# Designing a minibinder for the NET domain of C631.02

The target is the NET domain of bromodomain-containing protein C631.02 from Schizosaccharomyces pombe.

Target sequence: RSLSVDIYPPITYEMQNELAEQCNYLSADQLSHVAEILRAALPHLRNTDEIEIDVSAMPPDVFYKVYYYVCKGDEIGAEAL

Starting binder: GYILRIRIIRVGNMTVYIFYPIYREEGGEEEEEEEREIERIIERIIRELEENAENEEEIEEIIRRYSREYGINVRRRRRNQ

Computed backbone of the complex, before any changes:
């Protein structure tokens, strides 16, 4: 069933730690991209200079988009949608 | 869990990104002293950047000093790119 694209593997504590740690090494361009991902997915952040997000509260699709960009080099691509 | 924070500051012809993850225990009751210290550091960074907005070399020195001293990811890029 095509609805399975909205089901993501469980997000582990280790993945959350990895994301938080890897963001400490991002360049300005990469941080800008992460901010744009978060703003696009979370409308209350759209026009803010202060982005704050609880990693455990991220919608899974948002978490995986950021996680693959930051930790795995790129998004898994179009099939994620 | 981790809370990701990105502050975005426009100074002169540059945009500065400050990233710092905060770990908050479930319930969030005991985080406030560490978070307040981090907030004070970030506000100090912002104040110094704004006071030196026209001096790119001083901005680079501020970024280098705070990144080294506190382990906070501070990055800059030119806005007209």

All structures and binding outcomes here are computed predictions, not laboratory measurements.

## The binder's second and third strands

The binder's Asn73 lies against target Asn24 and hydrogen-bonds to the backbone of target Cys23, Asn24 and Leu26. What does Asn73 to Tyr do?

Predicted affinity decreases sharply. The binder cannot be placed on the target with confidence, so there are no new contacts to interpret. The ring probably cannot replace a small amide that fits against the backbone.

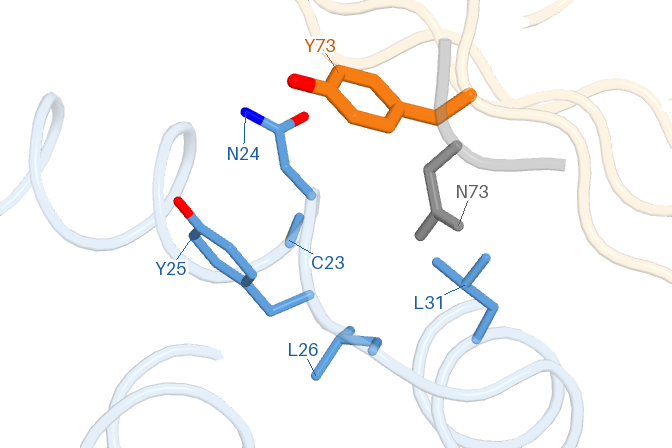
Asn73 to Tyr near target Cys23, Asn24 and Leu26, with the old side chain gray, the new one orange and target residues blue. Each close-up shows one of several predicted models, with close polar atoms joined by dashes; the text follows the consensus of the predictions, so the two can differ.

Can Asn73 to Ile stand in for those same backbone contacts?

Predicted affinity again decreases greatly. Isoleucine still touches target Asn24, but its side chain cannot form hydrogen bonds, which is the likely cost.

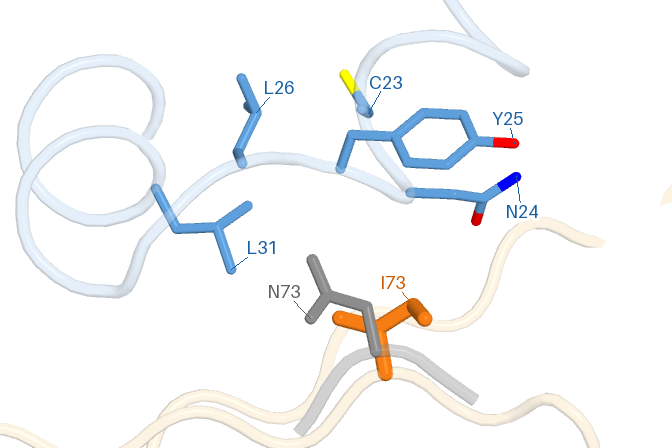
Asn73 to Ile beside target Cys23, Asn24 and Leu26.

Binder Ile3 touches target Glu52 and Asp54, while Tyr17 covers target Ala28, Leu31 and Ser32. What if Ile3 to Thr and Tyr17 to Val accompany Asn73 to Ile?

The result is a large decrease in predicted affinity. Thr3 gains a hydrogen bond to target Asp54, Val17 falls short of target Ser32, and Ile73 only grazes target Asn24. Losing Asn73 could suffice to explain this, leaving the other mutations' effects unclear.

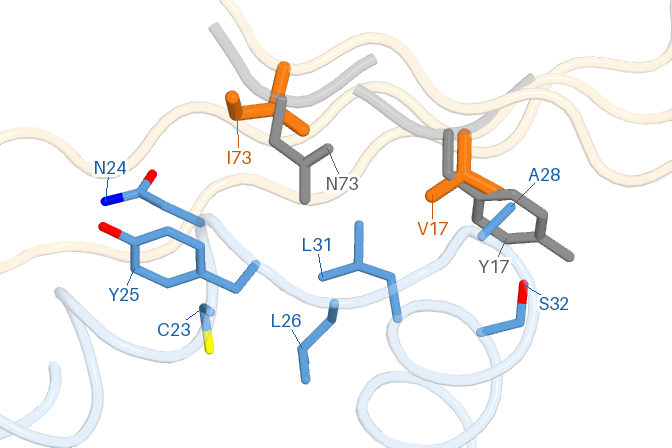
Tyr17 to Val and Asn73 to Ile, with target Asn24, Ala28, Leu31 and Ser32.

Binder Arg75 hydrogen-bonds to the backbone of target Leu26 and rests on target Ser27 and Ala28. How does Arg75 to Leu fare?

Predicted affinity decreases. Leucine meets target Ala28 and Leu31 but gives up the hydrogen bond, and binder Arg7 loses its salt bridge to target Glu50. A position so near the target's backbone may prefer a polar tip.

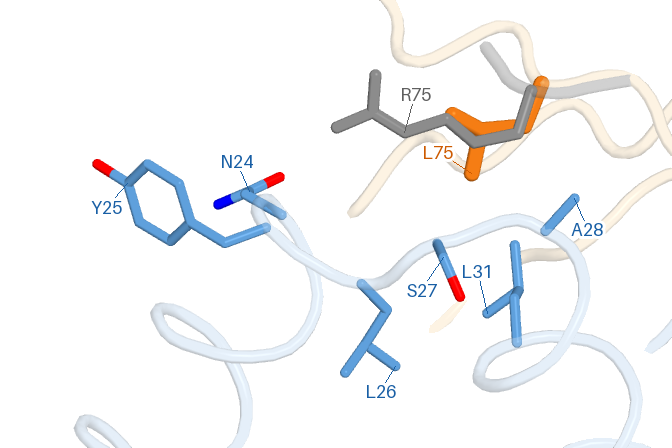
Arg75 to Leu near target Leu26, Ser27, Ala28 and Leu31.

Back at the amide that bonds to the target's backbone, what follows from Asn73 to Leu?

Predicted affinity decreases, and the starting binder remains the best design so far. Leucine reaches target Asn24 and Leu31, but nonpolar contact apparently cannot repay the missing hydrogen bonds.

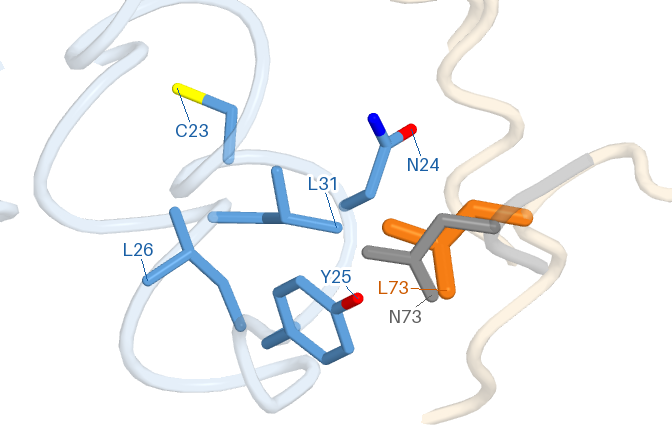
Asn73 to Leu beside target Asn24, Leu26 and Leu31.

## The first strand and its surroundings

Binder Ile6 pairs with target Ile51 through a backbone hydrogen bond. Does Ile6 to Leu matter?

Predicted affinity increases, making this variant the best design so far. Leu6 keeps the bond and also settles against target Ile51. Moving the side chain's branch point outward probably improves the hydrophobic fit.

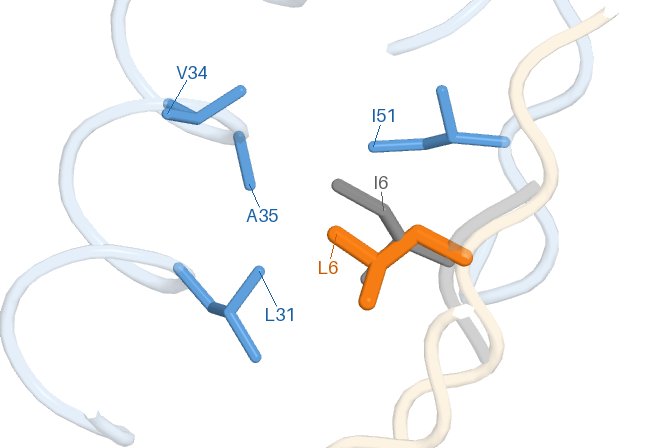
Ile6 to Leu among target Leu31, Val34, Ala35 and Ile51.

Binder Tyr2 touches target Asn17, Ala20 and Val55, pairing backbones with Val55. Binder Val11 has no stable contact, and Arg76 skims target Ala28. What comes of Tyr2 to Pro, Val11 to Ile and Arg76 to Tyr?

Predicted affinity increases slightly, and all three are carried forward. Pro2 keeps the backbone bond and trades target Asn17 for Gln16, while Ile11 and Tyr76 add no contact. Elsewhere, Gly1 bonds to target Ser56 and Arg5 forms a salt bridge with target Glu50. Proline may steady the binder's N-terminus, though its contribution is not isolated.

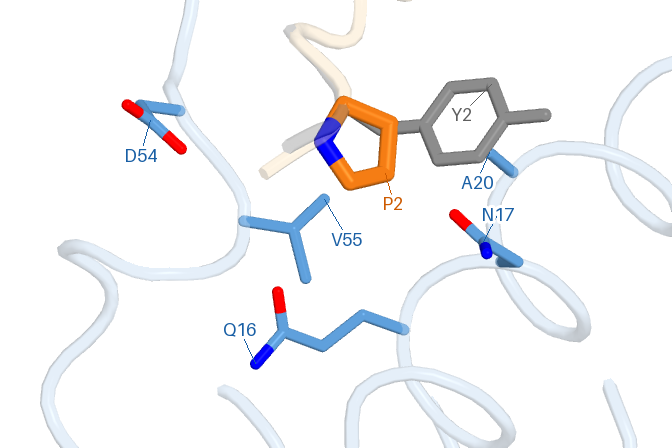
Tyr2 to Pro near target Gln16, Asn17, Ala20 and Val55.

Glu35, in the binder's first helix, has no lasting target contact. What does reversing its charge with Glu35 to Lys do?

Predicted affinity is essentially unchanged, and the mutation is not kept. Lys35 also finds no steady partner in this variant, which probably explains the result.

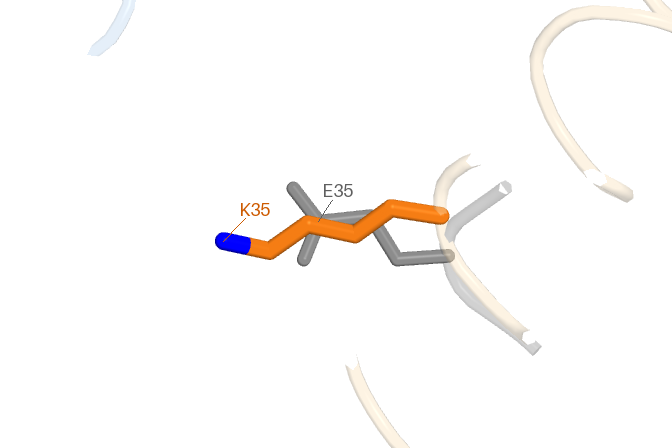
Glu35 to Lys, with no target residue close enough to draw.

Tyr23, in a binder loop, leans on target Ala20. What is the effect of Tyr23 to Pro?

Predicted affinity stays about level, so Tyr23 remains. Proline loses the contact, while binder Leu4 and Leu6 pick up target Leu19 and Ala35, respectively. The tyrosine's contact seems either minor or easily offset.

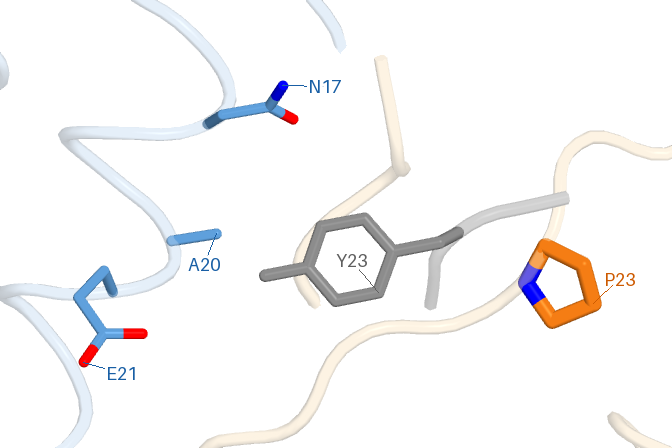
Tyr23 to Pro near target Asn17, Ala20 and Glu21.

## The sheet facing the target's helices

Along the strand from backbone-bonding Asn73, binder Tyr76 brushes target Ala28, and Arg77 makes a salt bridge to target Asp29 and a hydrogen bond to target Ser32. How do Asn73 to Trp, Tyr76 to Val and Arg77 to Lys fare together?

Predicted affinity decreases steeply. Trp73 touches target Asn24 without the hydrogen bonds, Val76 stays peripheral, and Lys77 keeps the salt bridge but loses target Ser32. The earlier single mutations make Asn73's loss the likeliest cause.

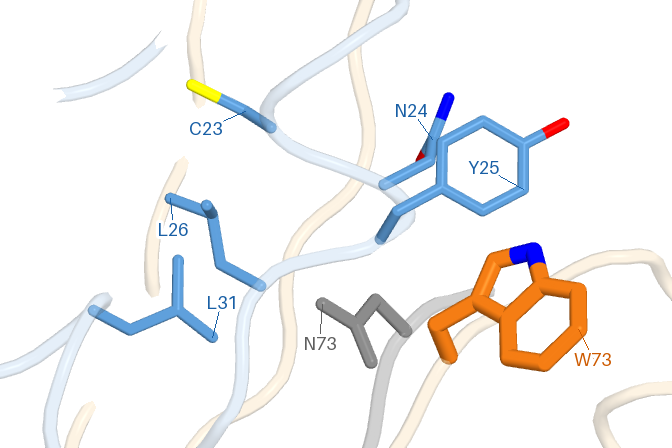
Asn73 to Trp beside target Cys23, Asn24 and Leu26.

Binder Tyr17 and Arg77 both reach target Ser32, Arg75 bonds to target Leu26, and Pro21 grazes target Ala20 and Asn24. What about Tyr17 to Phe, Pro21 to Val, Arg75 to Gln and Arg77 to Glu?

Predicted affinity hardly moves, and the variant is set aside. Phe17 preserves the ring's contacts, Val21 meets target Ala20, and Gln75 retains its packing without the hydrogen bond. Glu77 brings negative charge near target Asp29. Gains and losses may cancel, or these arginines may be dispensable.

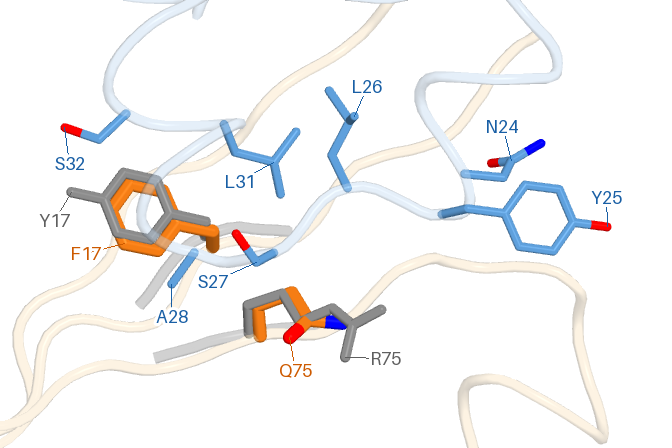
Arg75 to Gln and Tyr17 to Phe, with target Leu26, Ala28, Leu31 and Ser32.

## Along the target's acidic strand

Binder Glu25 sits in a loop with no persistent target contact. What happens with Glu25 to Leu?

There is no appreciable change in predicted affinity, and Glu25 stays. Leucine reaches target Asp54, but a hydrocarbon beside a carboxylate probably offers little.

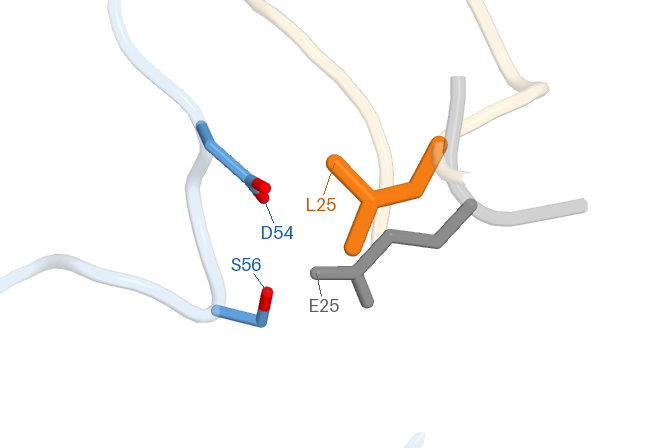
Glu25 to Leu near target Asp54 and Ser56, with the old binder laid onto the new pose.

Binder Ile8 shares a backbone hydrogen bond with target Asp49. How does Ile8 to Thr compare?

Predicted affinity holds roughly steady, and the mutation is not adopted. Threonine keeps the bond and, being beta-branched like isoleucine, plausibly suits the strand equally well.

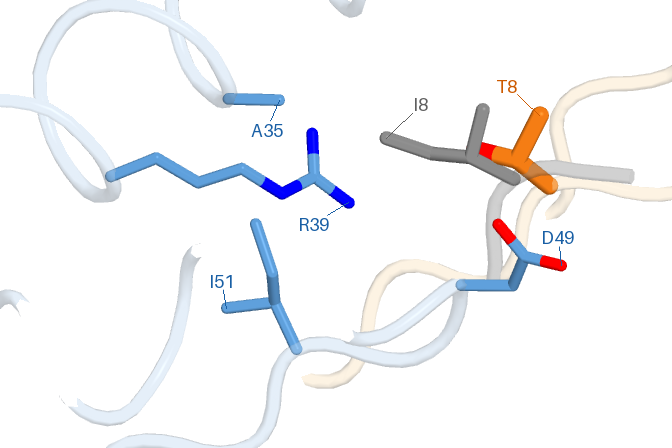
Ile8 to Thr among target Ala35, Arg39, Asp49 and Ile51.

At that same position opposite target Asp49, what does Ile8 to Lys do?

It decreases predicted affinity. Lys8 keeps the backbone bond and lies against target Asp49, but binder Arg5 loses its salt bridge to target Glu50. Positive charge near target Arg39 may be unfavorable, as may the loss of beta-branching.

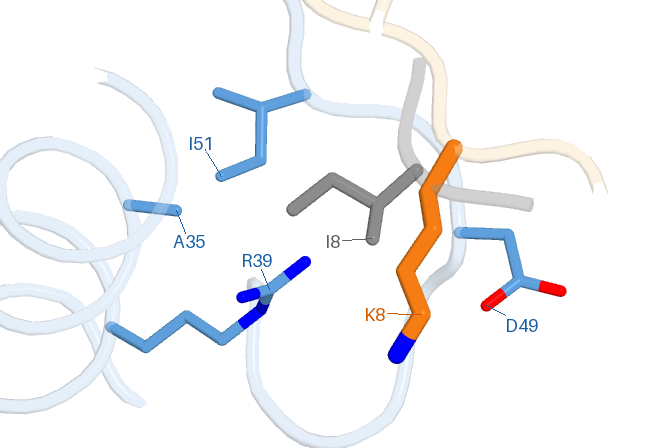
Ile8 to Lys near target Arg39 and Asp49.

Binder Gly1 bonds to target Ser56, Pro2 touches target Gln16, Ala20 and Val55, and Glu25 has no steady partner. What results from Gly1 to Asn, Pro2 to Val and Glu25 to Leu?

Predicted affinity is much the same, so none is retained. Asn1 bonds to target Asp54 instead, Val2 exchanges target Ala20 for Tyr13, and Leu25 makes no stable contact. Backbone pairing with target Val55 survives and may matter more than these side chains.

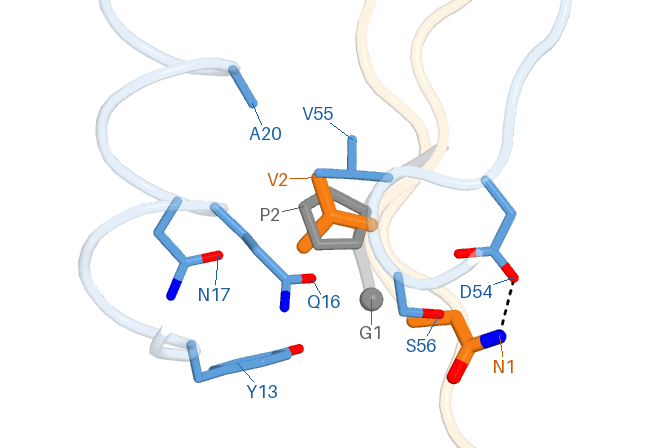
Pro2 to Val and Gly1 to Asn, with target Tyr13, Gln16, Asp54 and Val55.

## The rim of the interface

The binder's helical Glu31, Glu35 and Glu61 lack steady target contacts, while Arg75 bonds to target Leu26. What do Glu31 to Val, Glu35 to Lys, Glu61 to Arg and Arg75 to Gln do together?

A slight increase in predicted affinity makes this the best design so far. Here Lys35 forms a salt bridge with target Glu52, Gln75 rests on target Ser27, Ala28 and Leu31, and Val31 and Arg61 remain unengaged. A less negative binder may suit the acidic target strand, but no single mutation can be credited, and Glu35 to Lys alone was neutral.

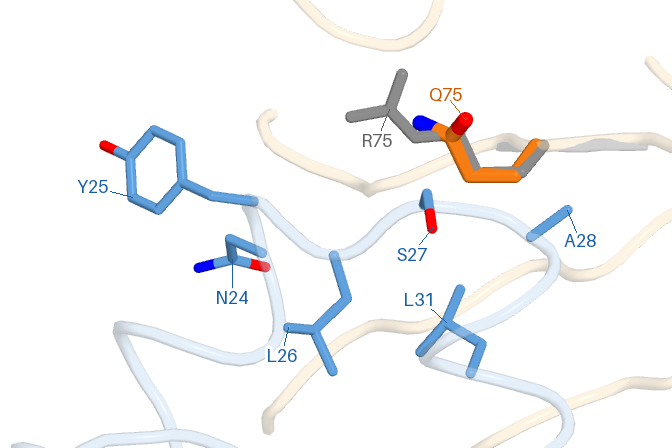
Arg75 to Gln beside target Leu26, Ser27, Ala28 and Leu31.

Ile9, on the binder's first strand, has no sustained target contact. Does Ile9 to Ala make a difference?

Predicted affinity increases slightly, and the mutation is kept. Ala9 does not engage the target either. Binder Arg7 gains a salt bridge to target Glu50, but contacts at position 9 do not explain the result.

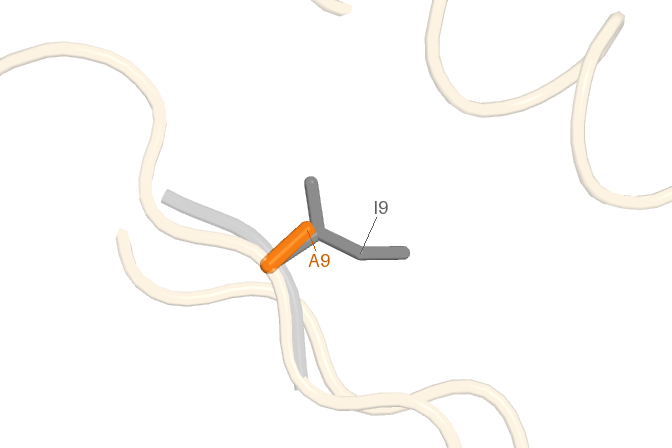
Ile9 to Ala, with no target residue near enough to show.

Binder Gly1 now bonds to target Asp54 and Ser56, Pro2 touches target Gln16, Ala20 and Val55, and Ile8 pairs with target Asp49. How do Gly1 to Ser, Pro2 to Tyr and Ile8 to Arg fare?

Predicted affinity decreases, and the variant is dropped. Ser1 loses the hydrogen bonds, and Tyr2 rests on target Asn17 and Ala20 while keeping its backbone pairing. Arg8 forms a salt bridge with target Asp49 but approaches target Arg39. Repulsion would fit the lysine result, although the three effects cannot be separated.

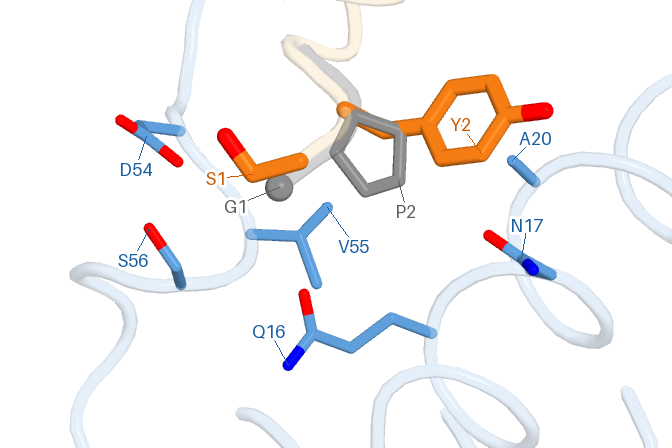
Pro2 to Tyr and Gly1 to Ser near target Gln16, Asn17, Ala20 and Ser56.

## What this target wants from a binder

The best design overall carries Tyr2 to Pro, Ile6 to Leu, Ile9 to Ala, Val11 to Ile, Glu31 to Val, Glu35 to Lys, Glu61 to Arg, Arg75 to Gln and Arg76 to Tyr. Its predicted affinity is far above the starting binder's, and its interface is modelled with confidence.

Final binder: GPILRLRIARIGNMTVYIFYPIYREEGGEEVEEEKREIERIIERIIRELEENAENEEEIERIIRRYSREYGINVQYRRRNQ

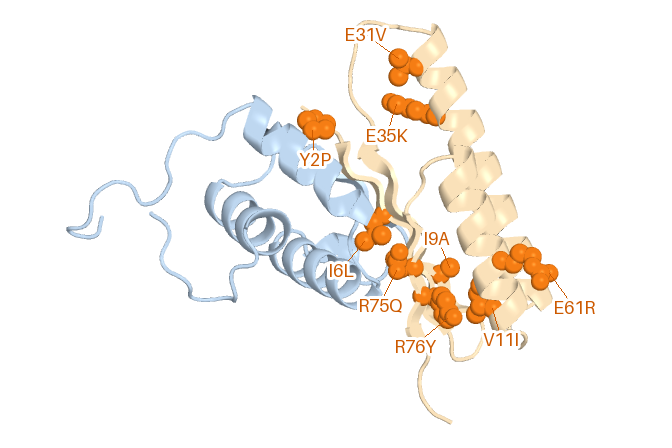
The final complex, with the target pale blue, the binder pale orange and side chains that differ from the start as orange spheres.

The predictions favor a binder whose positions 2, 4, 6 and 8 pair backbones with target Val55, Ile53, Ile51 and Asp49. Leucine is preferred over isoleucine at 6, while Arg5 and Arg7 complement the target's acidic strand.

Across the binder's sheet, the clearest preference is for Asn73, whose amide bonds to the target's backbone. Aromatic residues at 17 and 19 cover target Leu31, and position 75 appears to suit a long polar side chain, arginine or glutamine. Arg77 pairs with target Asp29 but seems replaceable.

The predictions disfavor aliphatic or aromatic replacements for Asn73, leucine at 75, and positive charge at 8, where isoleucine or threonine serves.